Editing a nanobody against a DUF1413 protein

The target is a DUF1413 domain-containing protein from Corallococcus exiguus, or possibly one domain of it. Its site is a largely helical surface, and the binder is a nanobody of 116 residues.

Target sequence: MSARTKVVVAGAIVTFRSKPAGFEFQLSELFAATSWSAIRVGVRRSAGTAFLKWAYQHPEEIECLGKDDENHQHYRKIC

Starting nanobody: EVKLVESGGGLVQPGGSLRLSCAASGSIFSFLLMGWYRQTPGKQRDLVADILSGGNTYYGDSVKGRFTISRDNTKNTVYLQMNSLKPEDTAVYYCYGLDDDMDLYWGQGTQVTVSS

Predicted structure:
């Protein structure tokens, strides 16, 4: 995993943990819109894959809700 | 092959302290995240604390203010200082590590028992 991808994934985990229980989101919503759009598409895609893998390994914190019509994975904070 | 080895568990009285250690060994020592879960019989596993390679920490609500996690990246070792221990902290504590490829590694577990 590239250094840029690691930074994005780490930032996502930190931000996710600040959210209240029941918060539903897609990965991009953990970032300011301008910050997210500035990340290269390849890095965003790699971070999406890595965050999903992290989420599957942390079912006590986060629920995977599946992909929407635009193929974006959705999540819910459990606690 | 990467191996996680825990130490520092034991029996302690309420209000006491313990320090857990978990060292990673093997050919790859790059972990994005290291930390501990705990489990009591008949209950779901709780995330106790973890720490990112950059130093950012996370604590479960039940241990905030009492437990401190730290890591030494040069030794691939993570530490859990547990203060003001309560009977409800009694559990098997499992070290875990998430490497840069998001592969998950678990230690064998170490028993912590808090009883008067």
């Amino acid at each position: 995993m590239s250094a840029r991808t690691k930074v994005v994934v780490a930032g996502a985990i930190v931000t996710f943990r600040s959210k209240p229980a029941g918060f539903e989101f897609q990965l991009s919503e953990l970032f300011a819109a301008t910050s997210w759009s500035a990340i290269r598409v390849g890095v965003r895609r790699s971070a999406g894959t890595a965050f999903l893998k992290w989420a599957y390994q942390h079912p006590e914190e986060i629920e995977c809700l599946g992909k929407d019509d635009e193929n974006h994975q959705h999540y819910r904070k459990i606690c | 092959e990467v191996k996680l080895v825990e130490s520092g568990g034991g029996l302690v009285q309420p209000g006491g302290s313990l320090r857990l250690s978990c060292a990673a060994s093997g050919s790859i020592f790059s972990f994005l995240l290291m930390g501990w879960y705990r489990q009591t019989p008949g209950k779901q596993r709780d995330l106790v604390a973890d720490i990112l390679s950059g130093g950012n920490t996370y604590y479960g609500d039940s241990v905030k203010g009492r437990f401190t996690i730290s890591r030494d990246n040069t030794k691939n070792t993570v530490y859990l200082q547990m203060n003001s221990l309560k009977p409800e902290d009694t559990a098997v504590y499992y070290c875990y590590g998430l490497d840069d490829d998001m592969d998950l590694y678990w230690g064998q577990g170490t028993q912590v028992t808090v009883s008067s």

Numbering runs sequentially along each chain, without an antibody scheme. The site includes helical residues from Lys6 to Arg17 and from Ala50 to Gln57, with Met1 and His58 through Glu61 in loops. The nanobody's CDR2 lies along the first stretch, its CDR3 reaches both, and its framework meets target Glu60 and Glu61.

All structures and outcomes here are computed, by predicting each complex and assessing its interface, and none is measured. Each candidate is made from the incumbent, the best design so far, and compared with it. Edits always name binder residues.

Candidate 1. As for Asp101Arg with Asp103Tyr, in CDR3, the binder ends up with far weaker predicted binding. In the incumbent, Asp101 makes a backbone hydrogen bond to target Lys53, and Asp103 forms a salt bridge with the same lysine. The candidate has no reliable pose. Removing two negative charges and adding a positive one near a lysine is plausibly unfavorable, though the edits cannot be separated.

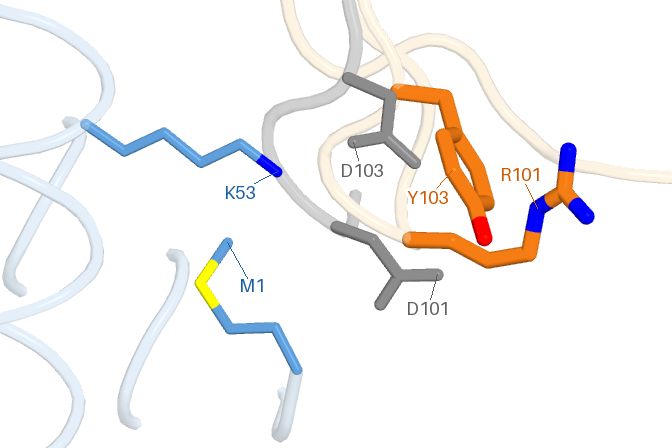
Asp101Arg and Asp103Tyr are overlaid on the earlier pose near target Met1 and Lys53, with old side chains gray, new ones orange and target residues blue. Each close-up shows one of several predicted models, with close polar atoms joined by dashes; the text counts only contacts that most of the models share.

Candidate 2. Asn56Leu, in CDR2, leaves the predicted hold on the target far looser than the incumbent's. Asn56 rests against target Val14, so leucine might seem a natural partner, yet the model cannot place the edited binder with confidence. The position may prefer a compact, polar side chain, but the contacts do not settle this.

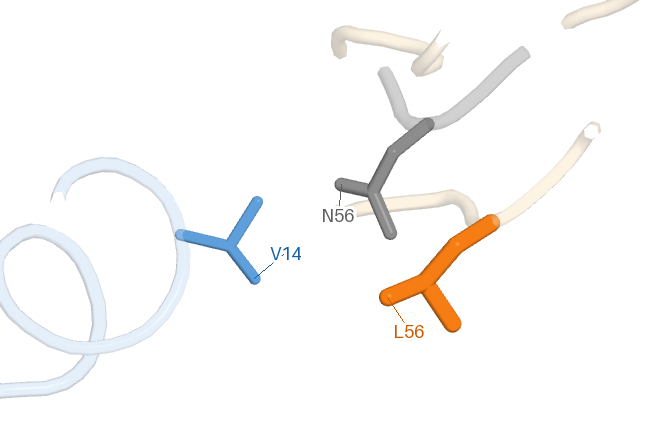
Asn56Leu is shown beside target Val14.

Candidate 3. Consider Tyr96Phe with Asp101Ser, both in CDR3. Relative to the incumbent, predicted affinity is greatly lowered, and the pose is uncertain. Tyr96, which only grazes target His58, loses its hydroxyl, while position 101 loses its charge. Serine could in principle keep the backbone bond to target Lys53, so the old contacts offer no clear explanation.

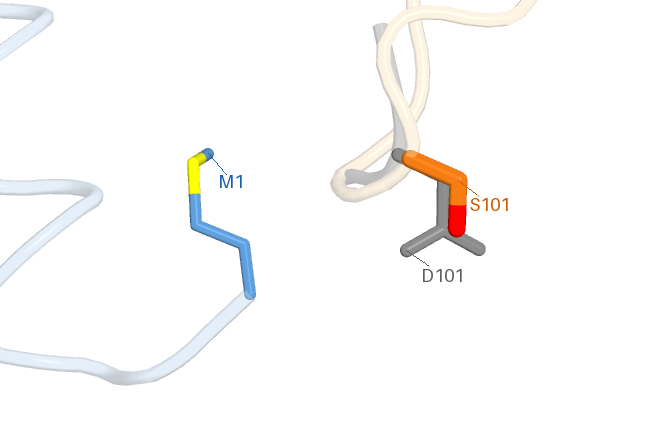
Asp101Ser is overlaid on the earlier pose near target Met1.

Candidate 4. What happens to predicted binding with Asp50Glu, in CDR2, is that it falls steeply. Asp50 forms a salt bridge with target Arg17, and with glutamate no dependable pose emerges. Since the charge is preserved and the side chain grows by just one methylene, the bridge probably depends on precise reach.

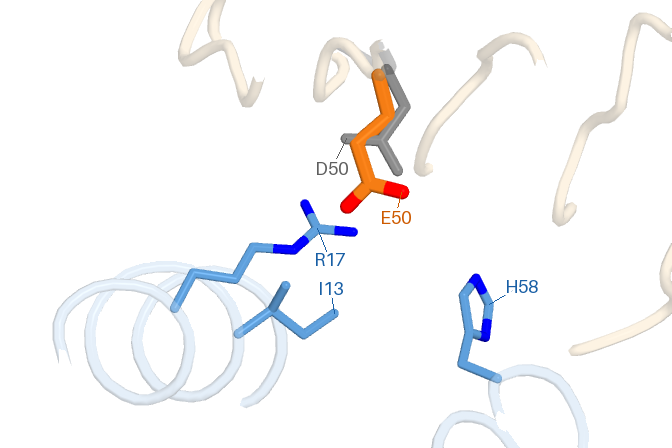
Asp50Glu is overlaid on the earlier pose among target Ile13, Arg17 and His58.

Candidate 5. With Asn56Ile in CDR2, and Leu98Phe and Asp103Asn in CDR3, the binder ends up binding worse in the prediction. Isoleucine puts another hydrophobic group by target Val14, phenylalanine enlarges a residue that brushes target Trp54 and Gln57, and asparagine removes the charge paired with target Lys53. No trustworthy pose shows which matters. The starting design remains the incumbent.

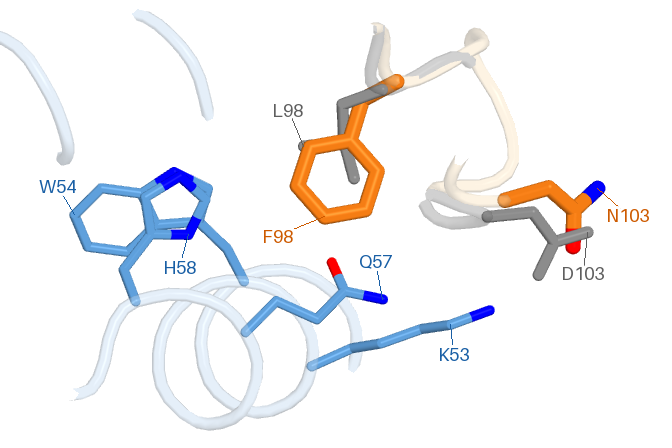
Leu98Phe and Asp103Asn are overlaid on the earlier pose near target Lys53, Trp54, Gln57 and His58.

Candidate 6. Leu52Phe and Ser53Asp, in CDR2, leave the modelled hold far tighter. Leu52 lies against target Ala10, whereas the broader phenylalanine also covers Ile13 and Val14. Ser53 has no stable partner, whereas aspartate forms a salt bridge with target Lys6. Both the hydrophobic coverage and the charge pairing suit this helix, though their shares of the gain are unknown. Both edits pass into the new incumbent.

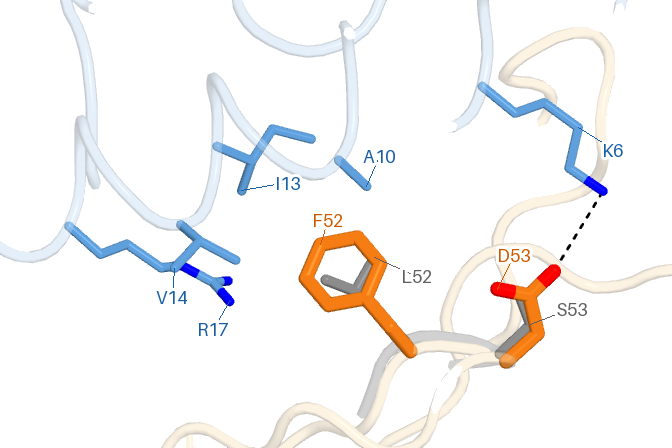
Leu52Phe and Ser53Asp are shown with target Lys6, Ala10, Ile13, Val14 and Arg17.

Candidate 7. Consider Asp100Glu with Asp101Ile, in CDR3. Predicted affinity is sharply lowered, and the binder finds no convincing placement. Asp100 lies against target Lys6 and forms a salt bridge with it, which a longer acid might disturb. Isoleucine, meanwhile, makes position 101 hydrophobic where its backbone bonds to target Lys53. Either edit could be responsible.

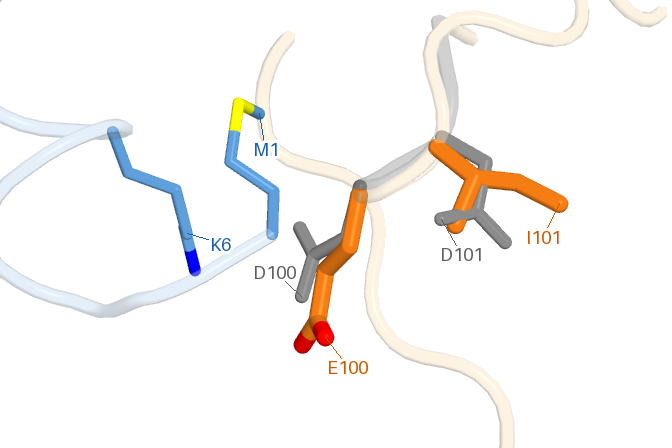
Asp100Glu and Asp101Ile are overlaid on the earlier pose near target Met1 and Lys6.

Candidate 8. With Leu32Phe, in CDR1, predicted binding goes up. Leucine only skims target Lys6 and Ala10, while phenylalanine settles against these and against Met1 and Val9. Binder Asp100 also gains a backbone-to-backbone hydrogen bond with target Met1, although binder Phe52 loses touch with target Val14. The ring appears to fill space that leucine leaves open, and this candidate becomes the incumbent.

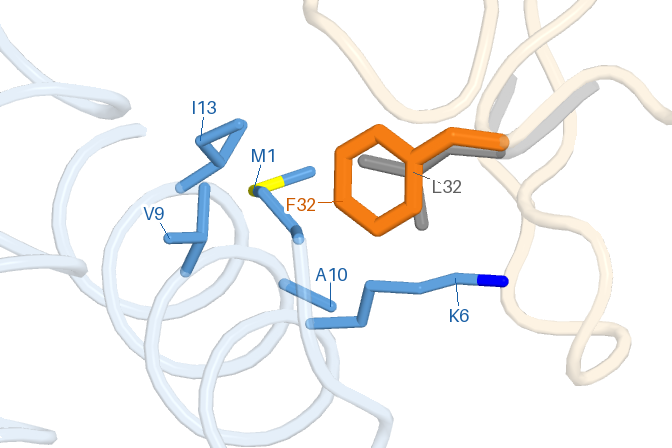
Leu32Phe is shown with target Met1, Lys6, Val9, Ala10 and Ile13.

Candidate 9. As for Leu33Tyr in CDR1, with Leu98Phe and Met102Tyr in CDR3, the binder is expected to bind far worse. Both leucines lightly touch target Trp54. Met102 nestles among target Met1, Ala50, Lys53 and Trp54, and makes a backbone hydrogen bond to Gln57. Three new rings may crowd this region, but without a reliable pose that remains an inference.

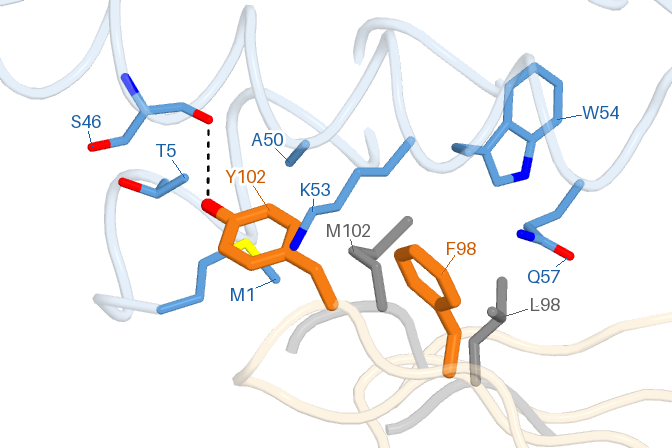
Met102Tyr and Leu98Phe are shown with target residues including Met1, Ala50, Lys53, Trp54 and Gln57.

Candidate 10. Phe52Tyr in CDR2 and Asp101Arg in CDR3 leave the predicted hold far looser, with the pose unresolved. Tyrosine brings a hydroxyl to a ring that sits on hydrophobic target Ala10 and Ile13. Arginine again reverses the charge near target Lys53. It features in two heavy losses, which makes it suspect, but it is accompanied in both.

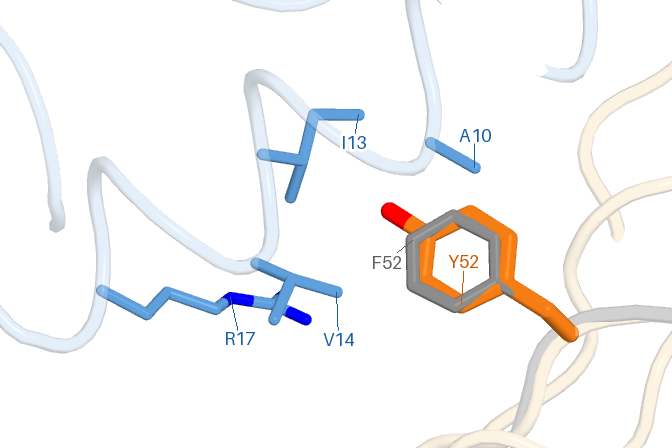
Phe52Tyr is overlaid on the earlier pose near target Ala10, Ile13, Val14 and Arg17.

Candidate 11. Consider Phe29Ile, in CDR1. Predicted affinity is neither appreciably raised nor lowered. Neither side chain makes lasting contact with the target, which probably explains why the exchange matters so little. The incumbent keeps Phe29.

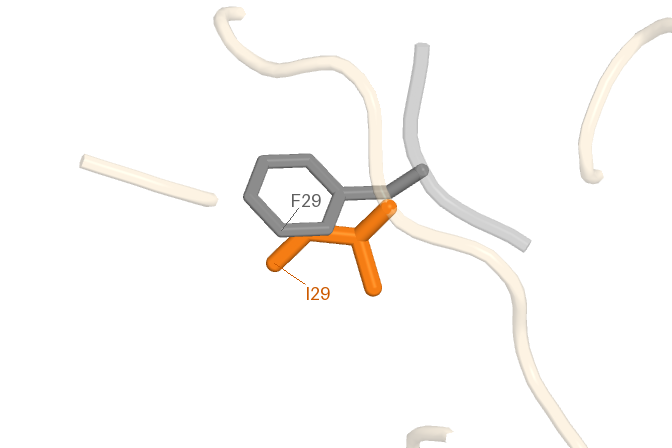
Phe29Ile is shown with no target residue near enough to draw.

Candidate 12. What happens with Asp53Glu and Tyr58Asp in CDR2, plus Asp100Asn in CDR3, is that predicted binding drops a long way. Of the acids paired with target Lys6, one is lengthened and the other neutralized, and the ring lying against target Arg17 is removed. No credible pose results, and the cost cannot be divided among the edits.

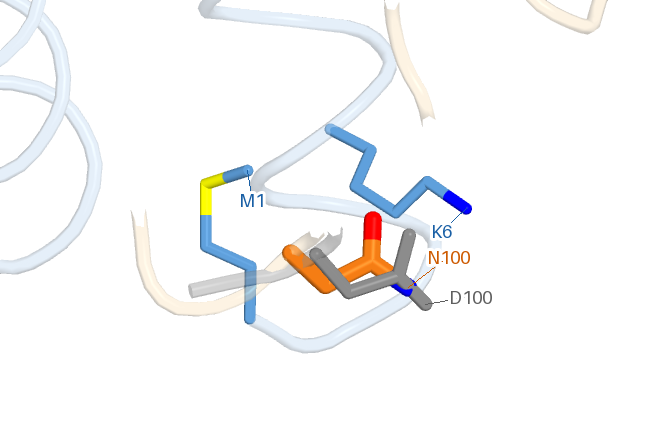
Asp100Asn is overlaid on the earlier pose near target Met1 and Lys6.

Candidate 13. As for Tyr96Leu with Asp101Thr, in CDR3, the binder ends up with weaker predicted binding. Leucine gives up the tyrosine's light touch on target His58, while threonine keeps the backbone hydrogen bond to target Lys53. That bond therefore does not require aspartate. The decline may reflect the missing ring, the missing charge or both.

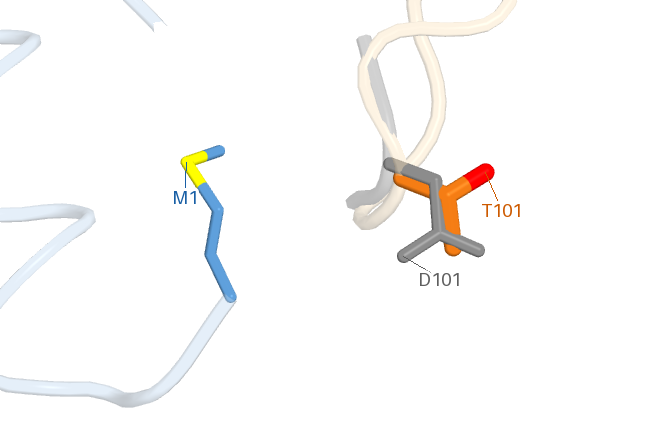
Asp101Thr is shown near target Met1.

Candidate 14. Phe52Val in CDR2, with Asp101Tyr and Leu104Ser in CDR3, leaves the computed hold far looser. Valine fails to reach target Ala10 and Ile13, and binder Asp53 loses its salt bridge with target Lys6. Tyr101 keeps the backbone bond to target Lys53, and Ser104 replaces packing with hydrogen bonds to target Gln57. Binder Tyr37 lets go of target Glu60 and, like binder Tyr96, engages target His58. These new contacts apparently cannot offset the losses.

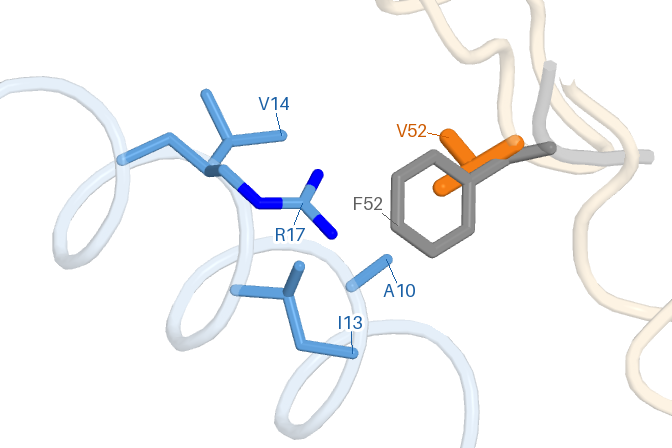
Phe52Val is shown with target Ala10, Ile13, Val14 and Arg17.

Candidate 15. Consider Asn56Thr in CDR2, with Leu98His and Asp103Asn in CDR3. Relative to the incumbent, predicted affinity is raised. Where leucine only brushes target Trp54, Gln57 and His58, histidine fits against them and hydrogen bonds to His58. Binder Tyr37 and Tyr96 also close onto that target histidine, Tyr37 with a hydrogen bond. Asn103 trades the salt bridge with target Lys53 for a hydrogen bond, Thr56 just grazes target Val14, and binder Met102 leaves target Ala50. The polar ring at 98 is a plausible source of the gain, but it is not tested alone. All three edits enter the new incumbent.

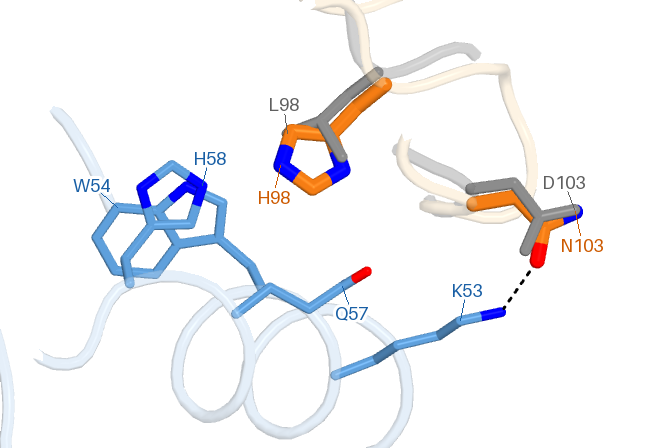
Leu98His and Asp103Asn are shown with target Lys53, Trp54, Gln57 and His58.

Candidate 16. With Asp50Asn in CDR2, and Tyr96Arg and Asp100Lys in CDR3, predicted binding goes far down and the pose becomes unreliable. The edits remove the acid paired with target Arg17, replace the ring against target His58, and put a positive charge beside target Lys6. Lost salt bridges and charge repulsion are likely contributors.

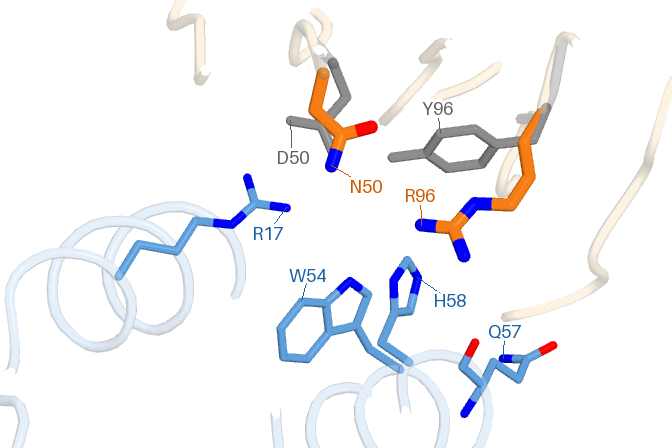
Tyr96Arg and Asp50Asn are overlaid on the earlier pose near target Arg17, Trp54, Gln57 and His58.

Candidate 17. As for Asp50Gln, in CDR2, the binder is predicted to bind far worse and cannot be placed with confidence. Glutamine is longer than aspartate and has no charge to pair with target Arg17. Together with the glutamate and asparagine candidates, this suggests that the position needs a side chain both short and acidic.

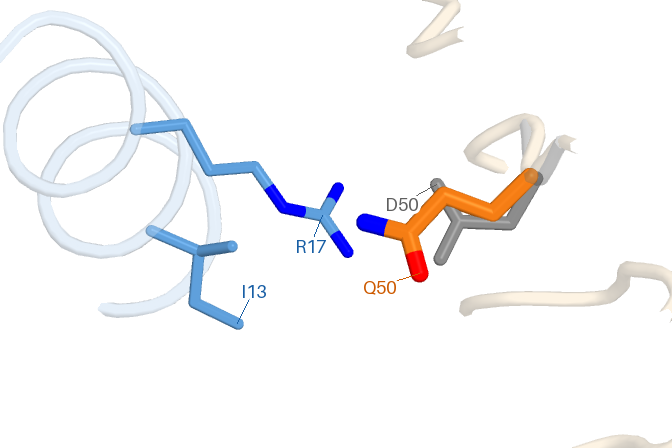
Asp50Gln is overlaid on the earlier pose near target Ile13 and Arg17.

Candidate 18. Met102Gln, in CDR3, leaves the modelled hold far looser, with no dependable pose. Methionine lies against target Met1, Lys53 and Trp54, and its backbone bonds to Gln57. Glutamine is similar in size, so the likely difficulty is a polar amide in a place suited to a flexible hydrophobic chain.

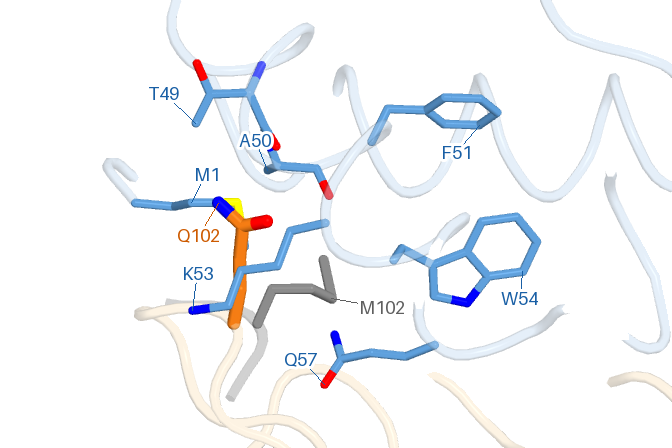
Met102Gln is shown among target residues including Met1, Ala50, Lys53, Trp54 and Gln57.

The best design overall is candidate 15, which carries Leu32Phe, Leu52Phe, Ser53Asp, Asn56Thr, Leu98His and Asp103Asn. Its interface is modelled with confidence, and it is predicted to bind far better than the starting nanobody.

Final nanobody: EVKLVESGGGLVQPGGSLRLSCAASGSIFSFFLMGWYRQTPGKQRDLVADIFDGGTTYYGDSVKGRFTISRDNTKNTVYLQMNSLKPEDTAVYYCYGHDDDMNLYWGQGTQVTVSS

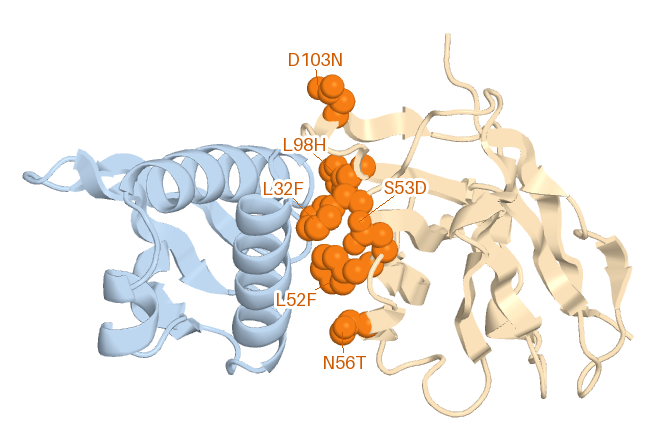
The whole final complex is shown with the target pale blue, the binder pale orange and the side chains that differ from the start as orange spheres.

Against this target, the predictions favor hydrophobic coverage flanked by short acids. Phenylalanines at binder positions 32 and 52 cover target Met1, Val9, Ala10 and Ile13. Binder Asp53 and Asp100 pair with target Lys6, while binder Asp50 pairs with target Arg17, which also rests against binder Tyr58.

Around target Trp54, Gln57 and His58, they favor a flexible hydrophobic Met102 and rings able to hydrogen bond, with His98 joined by Tyr37 and Tyr96. Binder Leu104 lies against target Gln57, and a neutral Asn103 serves for target Lys53. Framework Tyr37, Arg45 and Leu47 hold the acidic loop at target Glu60 and Glu61.

The clearest things to avoid, each shown by a lone edit, are a longer side chain at binder position 50, leucine at 56 and glutamine at 102. Combined edits argue more tentatively against added positive charge near the target's lysines, a small side chain at 52, and replacing Asp100 or Asp101, since every candidate that changes either aspartate is predicted to bind worse.